# An antibody Fv against the BRCT domain of rat MDC1

The target was the BRCT domain of Mediator of DNA damage checkpoint protein 1 (MDC1) from Rattus norvegicus.

Target sequence: APKVLFTGVVDSRGERAVLALGGSLASSVNEASHLVTDRIRRTVKFLCAVGKGIPILSLNWLYQSRKAGCFLPPDDYLV

Starting Fv, with heavy (HC) and light (LC) chains each numbered sequentially: VH: EVQLVESGGGLVQPGGSLRLSCAASGLTYDVLAMSWVRQAPGKGLEWVSVFYNDGITYNADSVKGRFTISRDNSKNTLYLQMNSLRAEDTAVYYCARLIIGKPEYVWGQGTTVTVSS VL: DIQMTQSPSSLSASVGDRVTITCRASQSINIGVNWYQQKPGKAPKLLIYATKLLASGVPSRFSGSGSGTDFTLTISSLQPEDFAIYYCQEDGFDDSPGTFGPGTKVDIK

Every structure here, and every gain, loss or tie, was a computational estimate rather than a measurement.

## CDR-L3, CDR-L2 and CDR-H3

The first trial made the swap LC D91N in CDR-L3, and the design ranked better. The aspartate had rested against target K67 and made a backbone hydrogen bond to it. Asparagine, similar in shape but neutral, kept the packing without that bond, while across the interface HC N53 gained a hydrogen bond to the backbone of target A20. The benefit may therefore have come from how the whole Fv sat. This design became the template, the best so far and the base for further swaps.

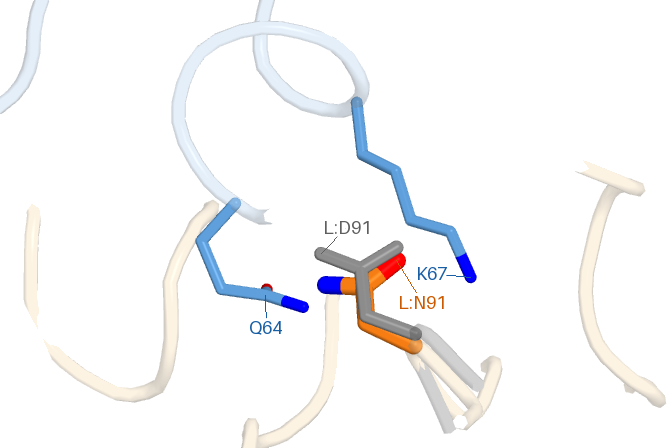
LC D91N beside target Q64 and K67, with the old side chain gray, the new one orange and target residues blue. Only one of the repeated predictions is pictured each time, with dashes for its possible hydrogen bonds; the text goes by what most predictions agree on, which may be fewer bonds.

With LC L53I, in CDR-L2, the modelled interaction got weaker. Leucine and isoleucine both lay against target P73, but the bond from HC N53 to target A20 disappeared. Isoleucine branches closer to the backbone, which perhaps shifted the fit. The leucine stayed.

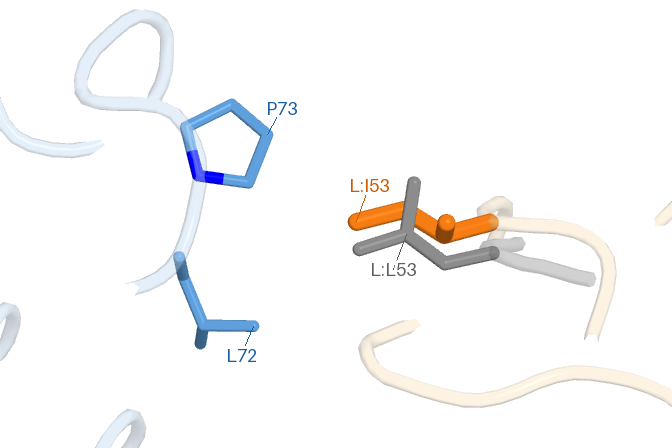
LC L53I with target L72 and P73.

HC L98F, in CDR-H3, ranked far worse. The ring covered target A68 and G69 just as leucine had, and the LC D94 backbone gained a bond to target R13. However, HC L32 and HC N53 both lost hold of target A20. A plausible reading was that the rigid ring needed more room and pushed the neighbouring loops away.

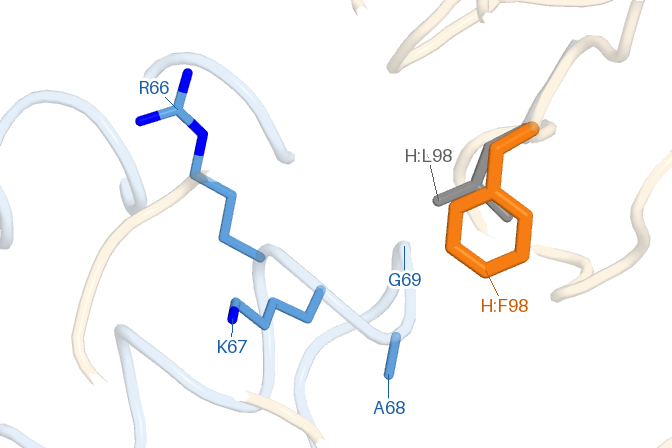
HC L98F with target R66, K67, A68 and G69.

Back in CDR-L3, LC D94Q made the design more likely to bind, by the model. Aspartate and glutamine each bonded to target K67 through the backbone, so the contacts did not explain the gain. The acid was evidently dispensable, and the glutamine joined LC N91 in the template.

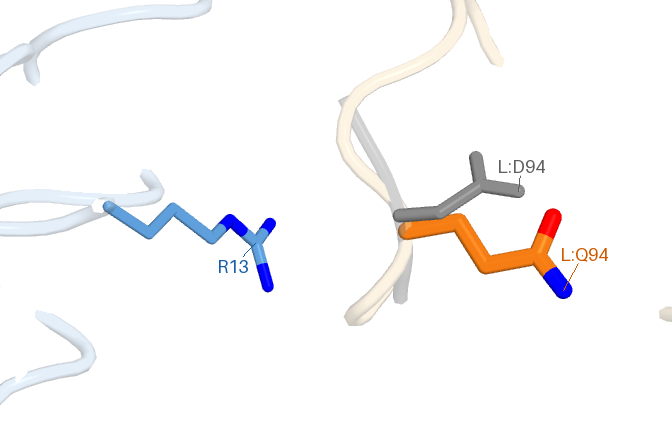
LC D94Q with target R13.

## Nonpolar contacts on both chains

The next trial, HC P103D in CDR-H3, left the modelled interaction much weaker. Proline had nestled against target C70, whereas aspartate only grazed target A68. HC L32 also came off target L21, and HC N53 lost its bond to target A20. Proline both restrains a loop and offers a nonpolar surface, and the flexible, charged replacement probably gave up both advantages.

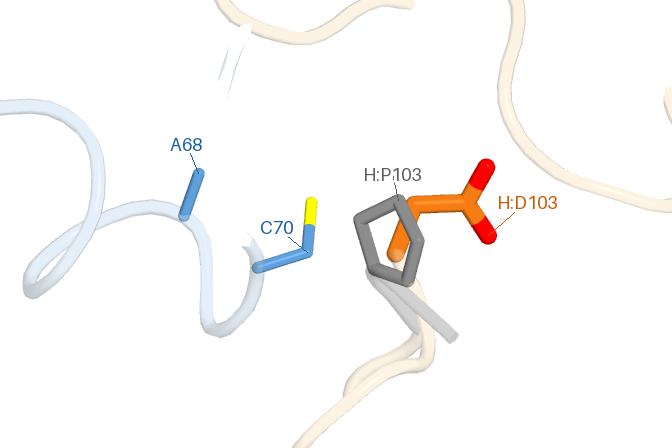
HC P103D with target A68 and C70.

HC I56Y, in CDR-H2, also ranked far worse. Isoleucine had leaned on target R16, but tyrosine left that residue and hardly reached target R66. The bonds from HC N53 to target A20 and from the LC F93 backbone to target R13 vanished, and LC N91 traded its packing on target K67 for a backbone bond. Changes across both chains suggested that the larger ring had disturbed the seating of the Fv.

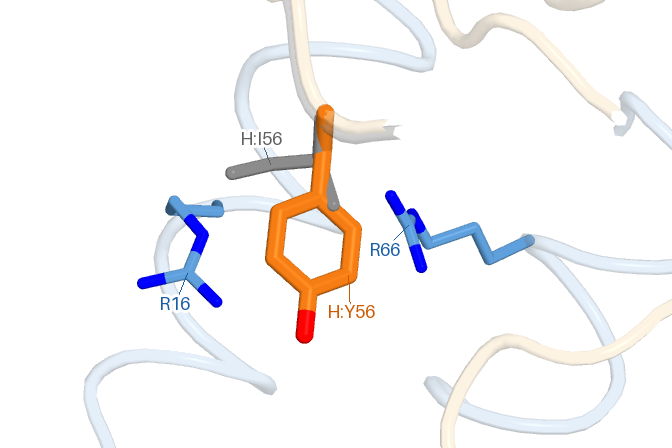
HC I56Y with target R16 and R66.

After LC A50G, in CDR-L2, the design was much less likely to bind, by the model. The alanine had touched target L72, and glycine made no lasting contact. A new bond from the LC Q94 backbone to target R13 did not compensate. A single methyl group seemed to matter here, although glycine may also have loosened the loop.

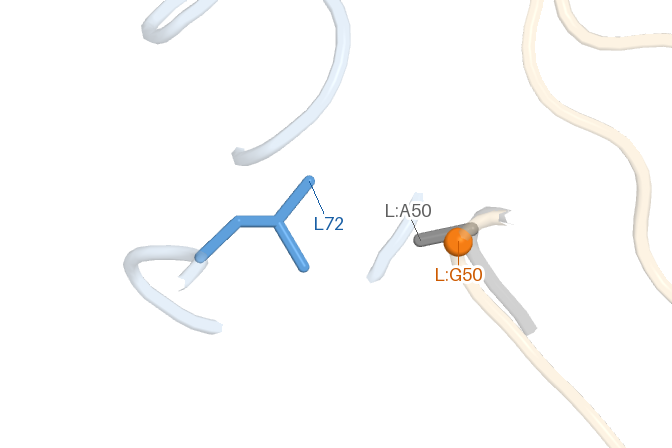
LC A50G with target L72.

The neighbouring framework swap, LC Y49N, weakened the modelled interaction sharply. Tyrosine had spanned target A68 and L72. Asparagine still met A68 and even bonded to its backbone, but it no longer reached L72. Together with the previous trial, this suggested that covering the hydrophobic target leucine was worth more than an extra polar contact. The template kept both LC Y49 and LC A50.

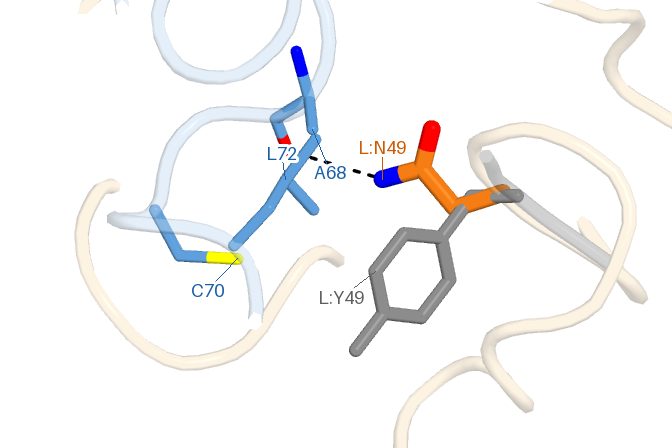
LC Y49N with target A68, C70 and L72.

## Polar contacts along the target helices

LC G32S, in CDR-L1, ranked better. Glycine had only brushed target Q64, whereas serine formed a hydrogen bond with it, and no other contact changed. A small hydroxyl suits a glutamine amide, which can both donate and accept hydrogen bonds, and this new bond was the likeliest source of the gain. The template now carried LC S32, N91 and Q94.

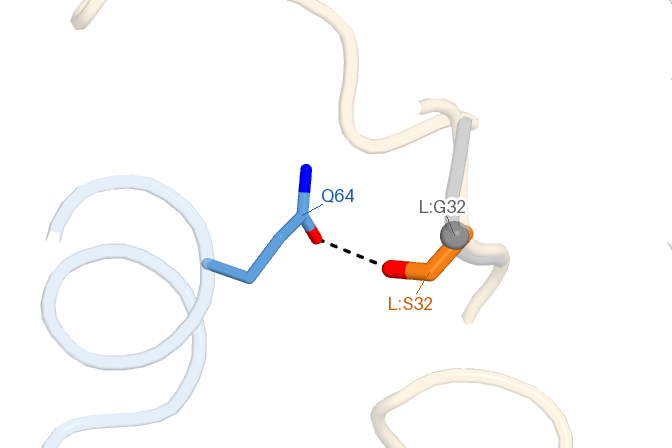
LC G32S with target Q64.

With HC N53S, in CDR-H2, the ranking stayed about level. The shorter serine lost the asparagine's hydrogen bond to the backbone of target A20 and made only faint contact. That bond had vanished in several poorer designs, yet removing it directly cost little, so its loss had probably been a symptom of a shifted fit rather than the cause. The template kept the asparagine.

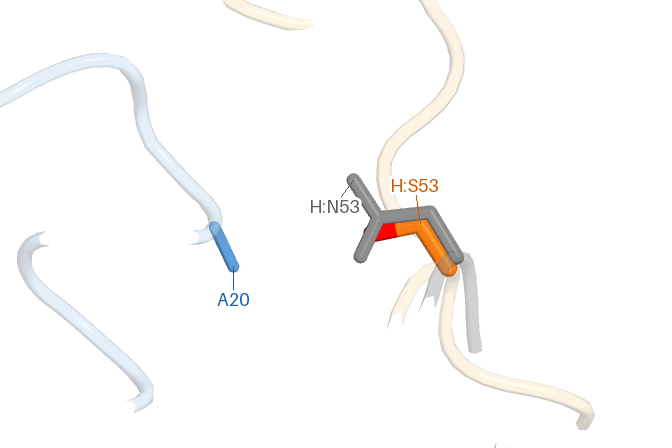
HC N53S with target A20.

LC N91D restored the starting aspartate, and the modelled interaction got much weaker. Both residues made a backbone bond to target Q64, and aspartate turned the packing on target K67 into a salt bridge. LC F93 gained contact with target N60, but LC Y49 left target A68 and HC N53 lost its bond to target A20. Asparagine had now outranked aspartate in two backgrounds. Perhaps the salt bridge could not repay the cost of stripping water from the charge.

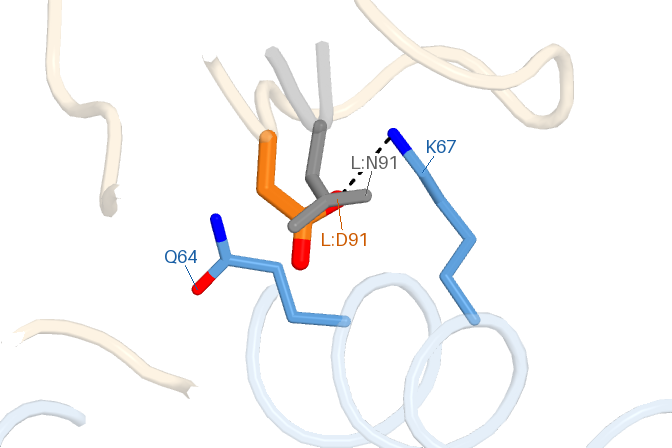
LC N91D with target Q64 and K67.

## CDR-H3 and CDR-L3 around target K67

HC L98D ranked far worse than the template. Leucine's packing on target A68 and G69 gave way to a glancing contact with target K67, and the HC N53 bond to target A20 went too. The short acid formed no salt bridge with the lysine and presumably could not replace the nonpolar surface.

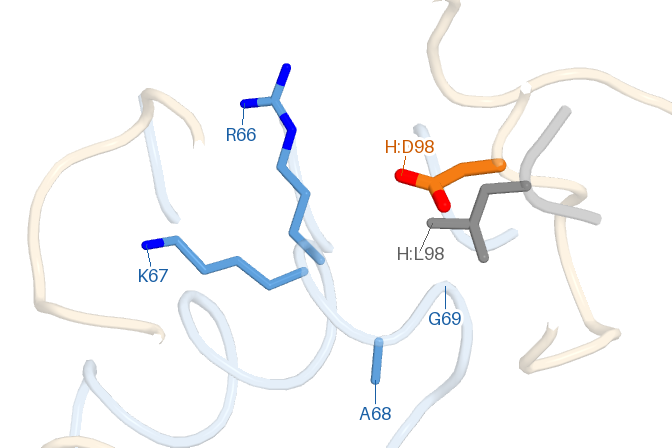
HC L98D with target R66, K67, A68 and G69.

The opposite charge, HC L98K, left the modelled interaction essentially unchanged. Lysine also gave up target A68 and G69, but it hydrogen bonded to the backbone of target K67. HC L32 picked up target G69, while it and HC Y52 both came away from target R66. These gains and losses apparently balanced, the flexible lysine having found another way to engage the site. Leucine remained in the template.

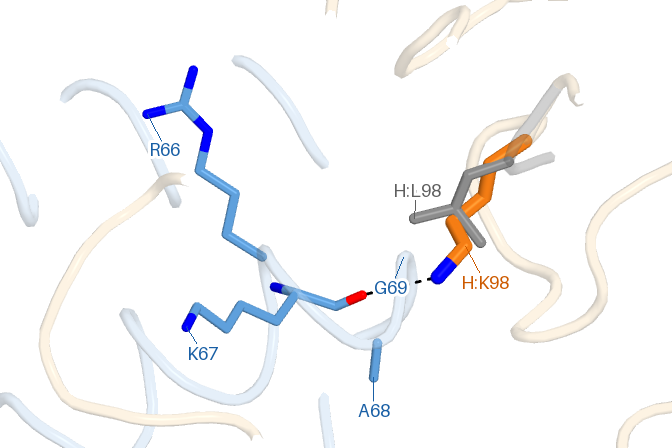
HC L98K with target R66, K67, A68 and G69.

In CDR-L3, LC G92E made binding far less likely, by the model. The glycine backbone had bonded to target K67. Glutamate instead bonded to target N60 and, through the backbone, to target Q64, while LC N30 lost its contacts with those same residues. LC Y49 gained target C70, but LC F93 lost its backbone bond to target R13. The new side chain seemed to have displaced existing contacts to make its own.

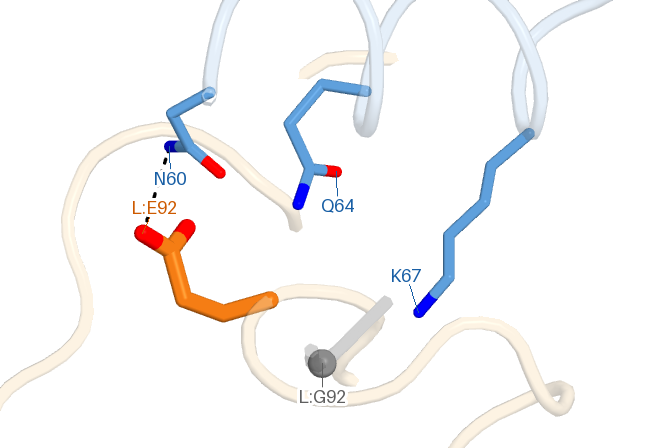
LC G92E with target N60, Q64 and K67.

HC L98Y ranked worse. Tyrosine abandoned target A68 and G69 and found no stable partner, although HC Y105 gained a bond to the backbone of target K67. With both aromatic swaps behind leucine, this position appeared to have little room for a ring.

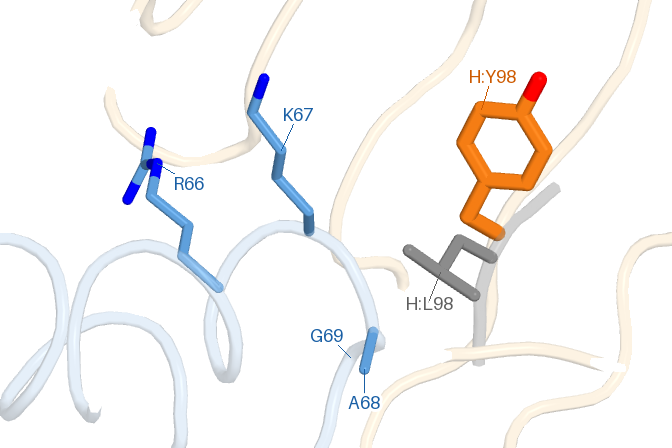
HC L98Y with target R66, K67, A68 and G69.

With LC G92Q, the modelled interaction became much weaker. The backbone bond to target K67 survived, and only the distant HC N53 bond to target A20 was lost, so the contacts explained little. Since neutral glutamine suffered as glutamate had, charge alone could not be the reason. The loop probably needed glycine's small size or its freedom of backbone angles.

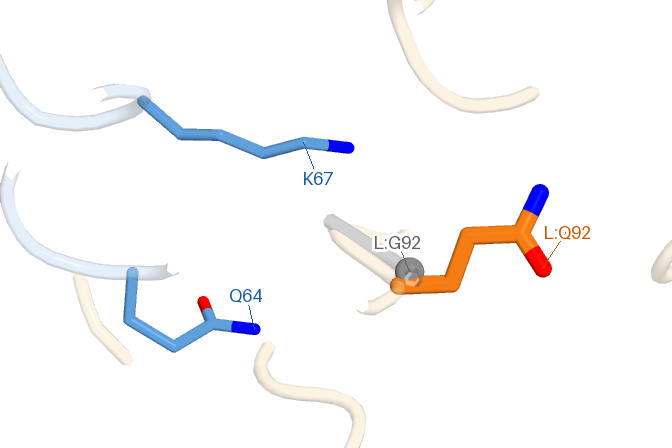
LC G92Q with target Q64 and K67.

## CDR-L1 and the tip of CDR-H3

LC N30G, in CDR-L1, ranked far worse. Asparagine had sat against target N60 and made a backbone bond to target Q64, and glycine held neither. Even the backbone contact went, which suggested that the side chain had helped keep the loop in position.

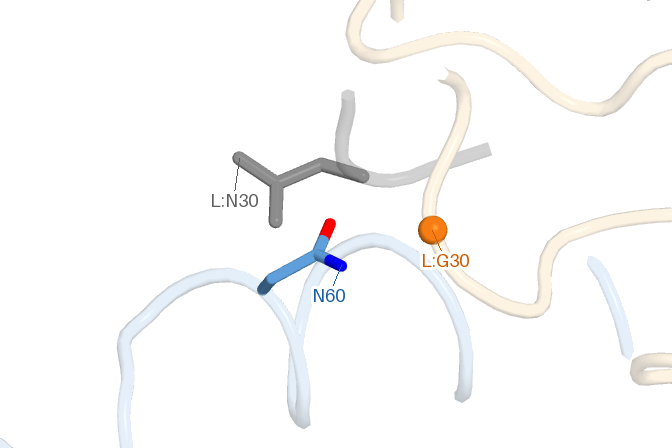
LC N30G with target N60.

HC I100D, in CDR-H3, was less likely to bind, by the model. Isoleucine had made a hydrophobic contact with target L21, whereas aspartate merely skimmed target L21 and G69. HC L32 gained target G69 but lost target A20, L21 and R66. The acid was probably a poor match for this nonpolar patch, and the template stayed as it was.

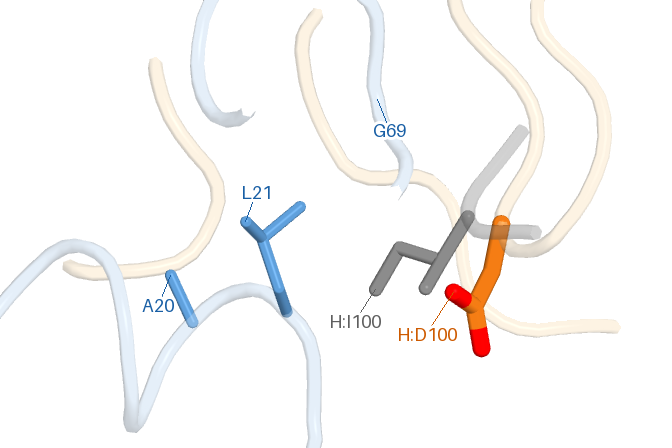
HC I100D with target A20, L21 and G69.

## What the target favored

The best design overall combined LC G32S, D91N and D94Q with an unchanged heavy chain. It ranked far better than the start, and its interface was predicted with confidence.

Final Fv: VH: EVQLVESGGGLVQPGGSLRLSCAASGLTYDVLAMSWVRQAPGKGLEWVSVFYNDGITYNADSVKGRFTISRDNSKNTLYLQMNSLRAEDTAVYYCARLIIGKPEYVWGQGTTVTVSS VL: DIQMTQSPSSLSASVGDRVTITCRASQSINISVNWYQQKPGKAPKLLIYATKLLASGVPSRFSGSGSGTDFTLTISSLQPEDFAIYYCQENGFQDSPGTFGPGTKVDIK

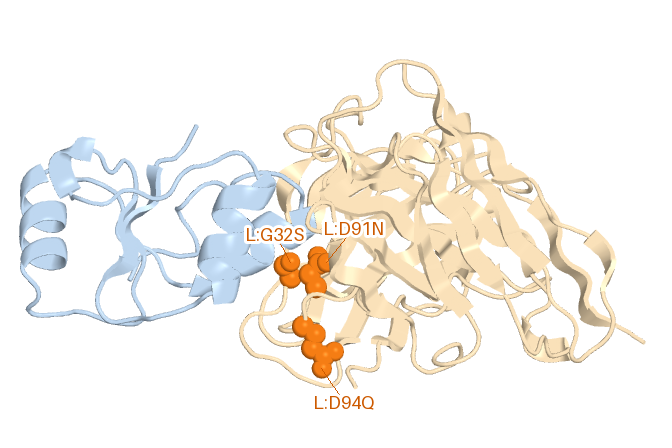
The final complex, with the target pale blue, the binder pale orange and side chains that differ from the start as orange spheres.

The predictions favored close nonpolar cover: LC Y49 and A50 over target L72, LC L53 on target P73, HC I100 on target L21 and HC I56 on target R16. Over target A68 and G69 they favored HC L98, with lysine a comparable alternative, and nearby they preferred HC P103 to an acid.

Along target N60, Q64 and K67, they favored neutral polar residues, namely LC N30, S32, N91 and Q94, with glycine at LC 92 and backbone hydrogen bonds from CDR-L3. HC 53 accepted either asparagine or serine. The modelled interface also kept salt bridges from HC D54 to target R16 and R66, from LC D95 to target R13 and R66, and from LC K52 to target D76, though no trial tested them.

Despite the target's many basic residues, the predictions went against acids at LC 91, 92 and 94 and at HC 98, 100 and 103. They also disfavored rings at HC 56 and 98, long side chains at LC 92, and trimming LC 30, 49 or 50. A new hydrogen bond was favored where it left the surrounding fit intact, as LC S32 did.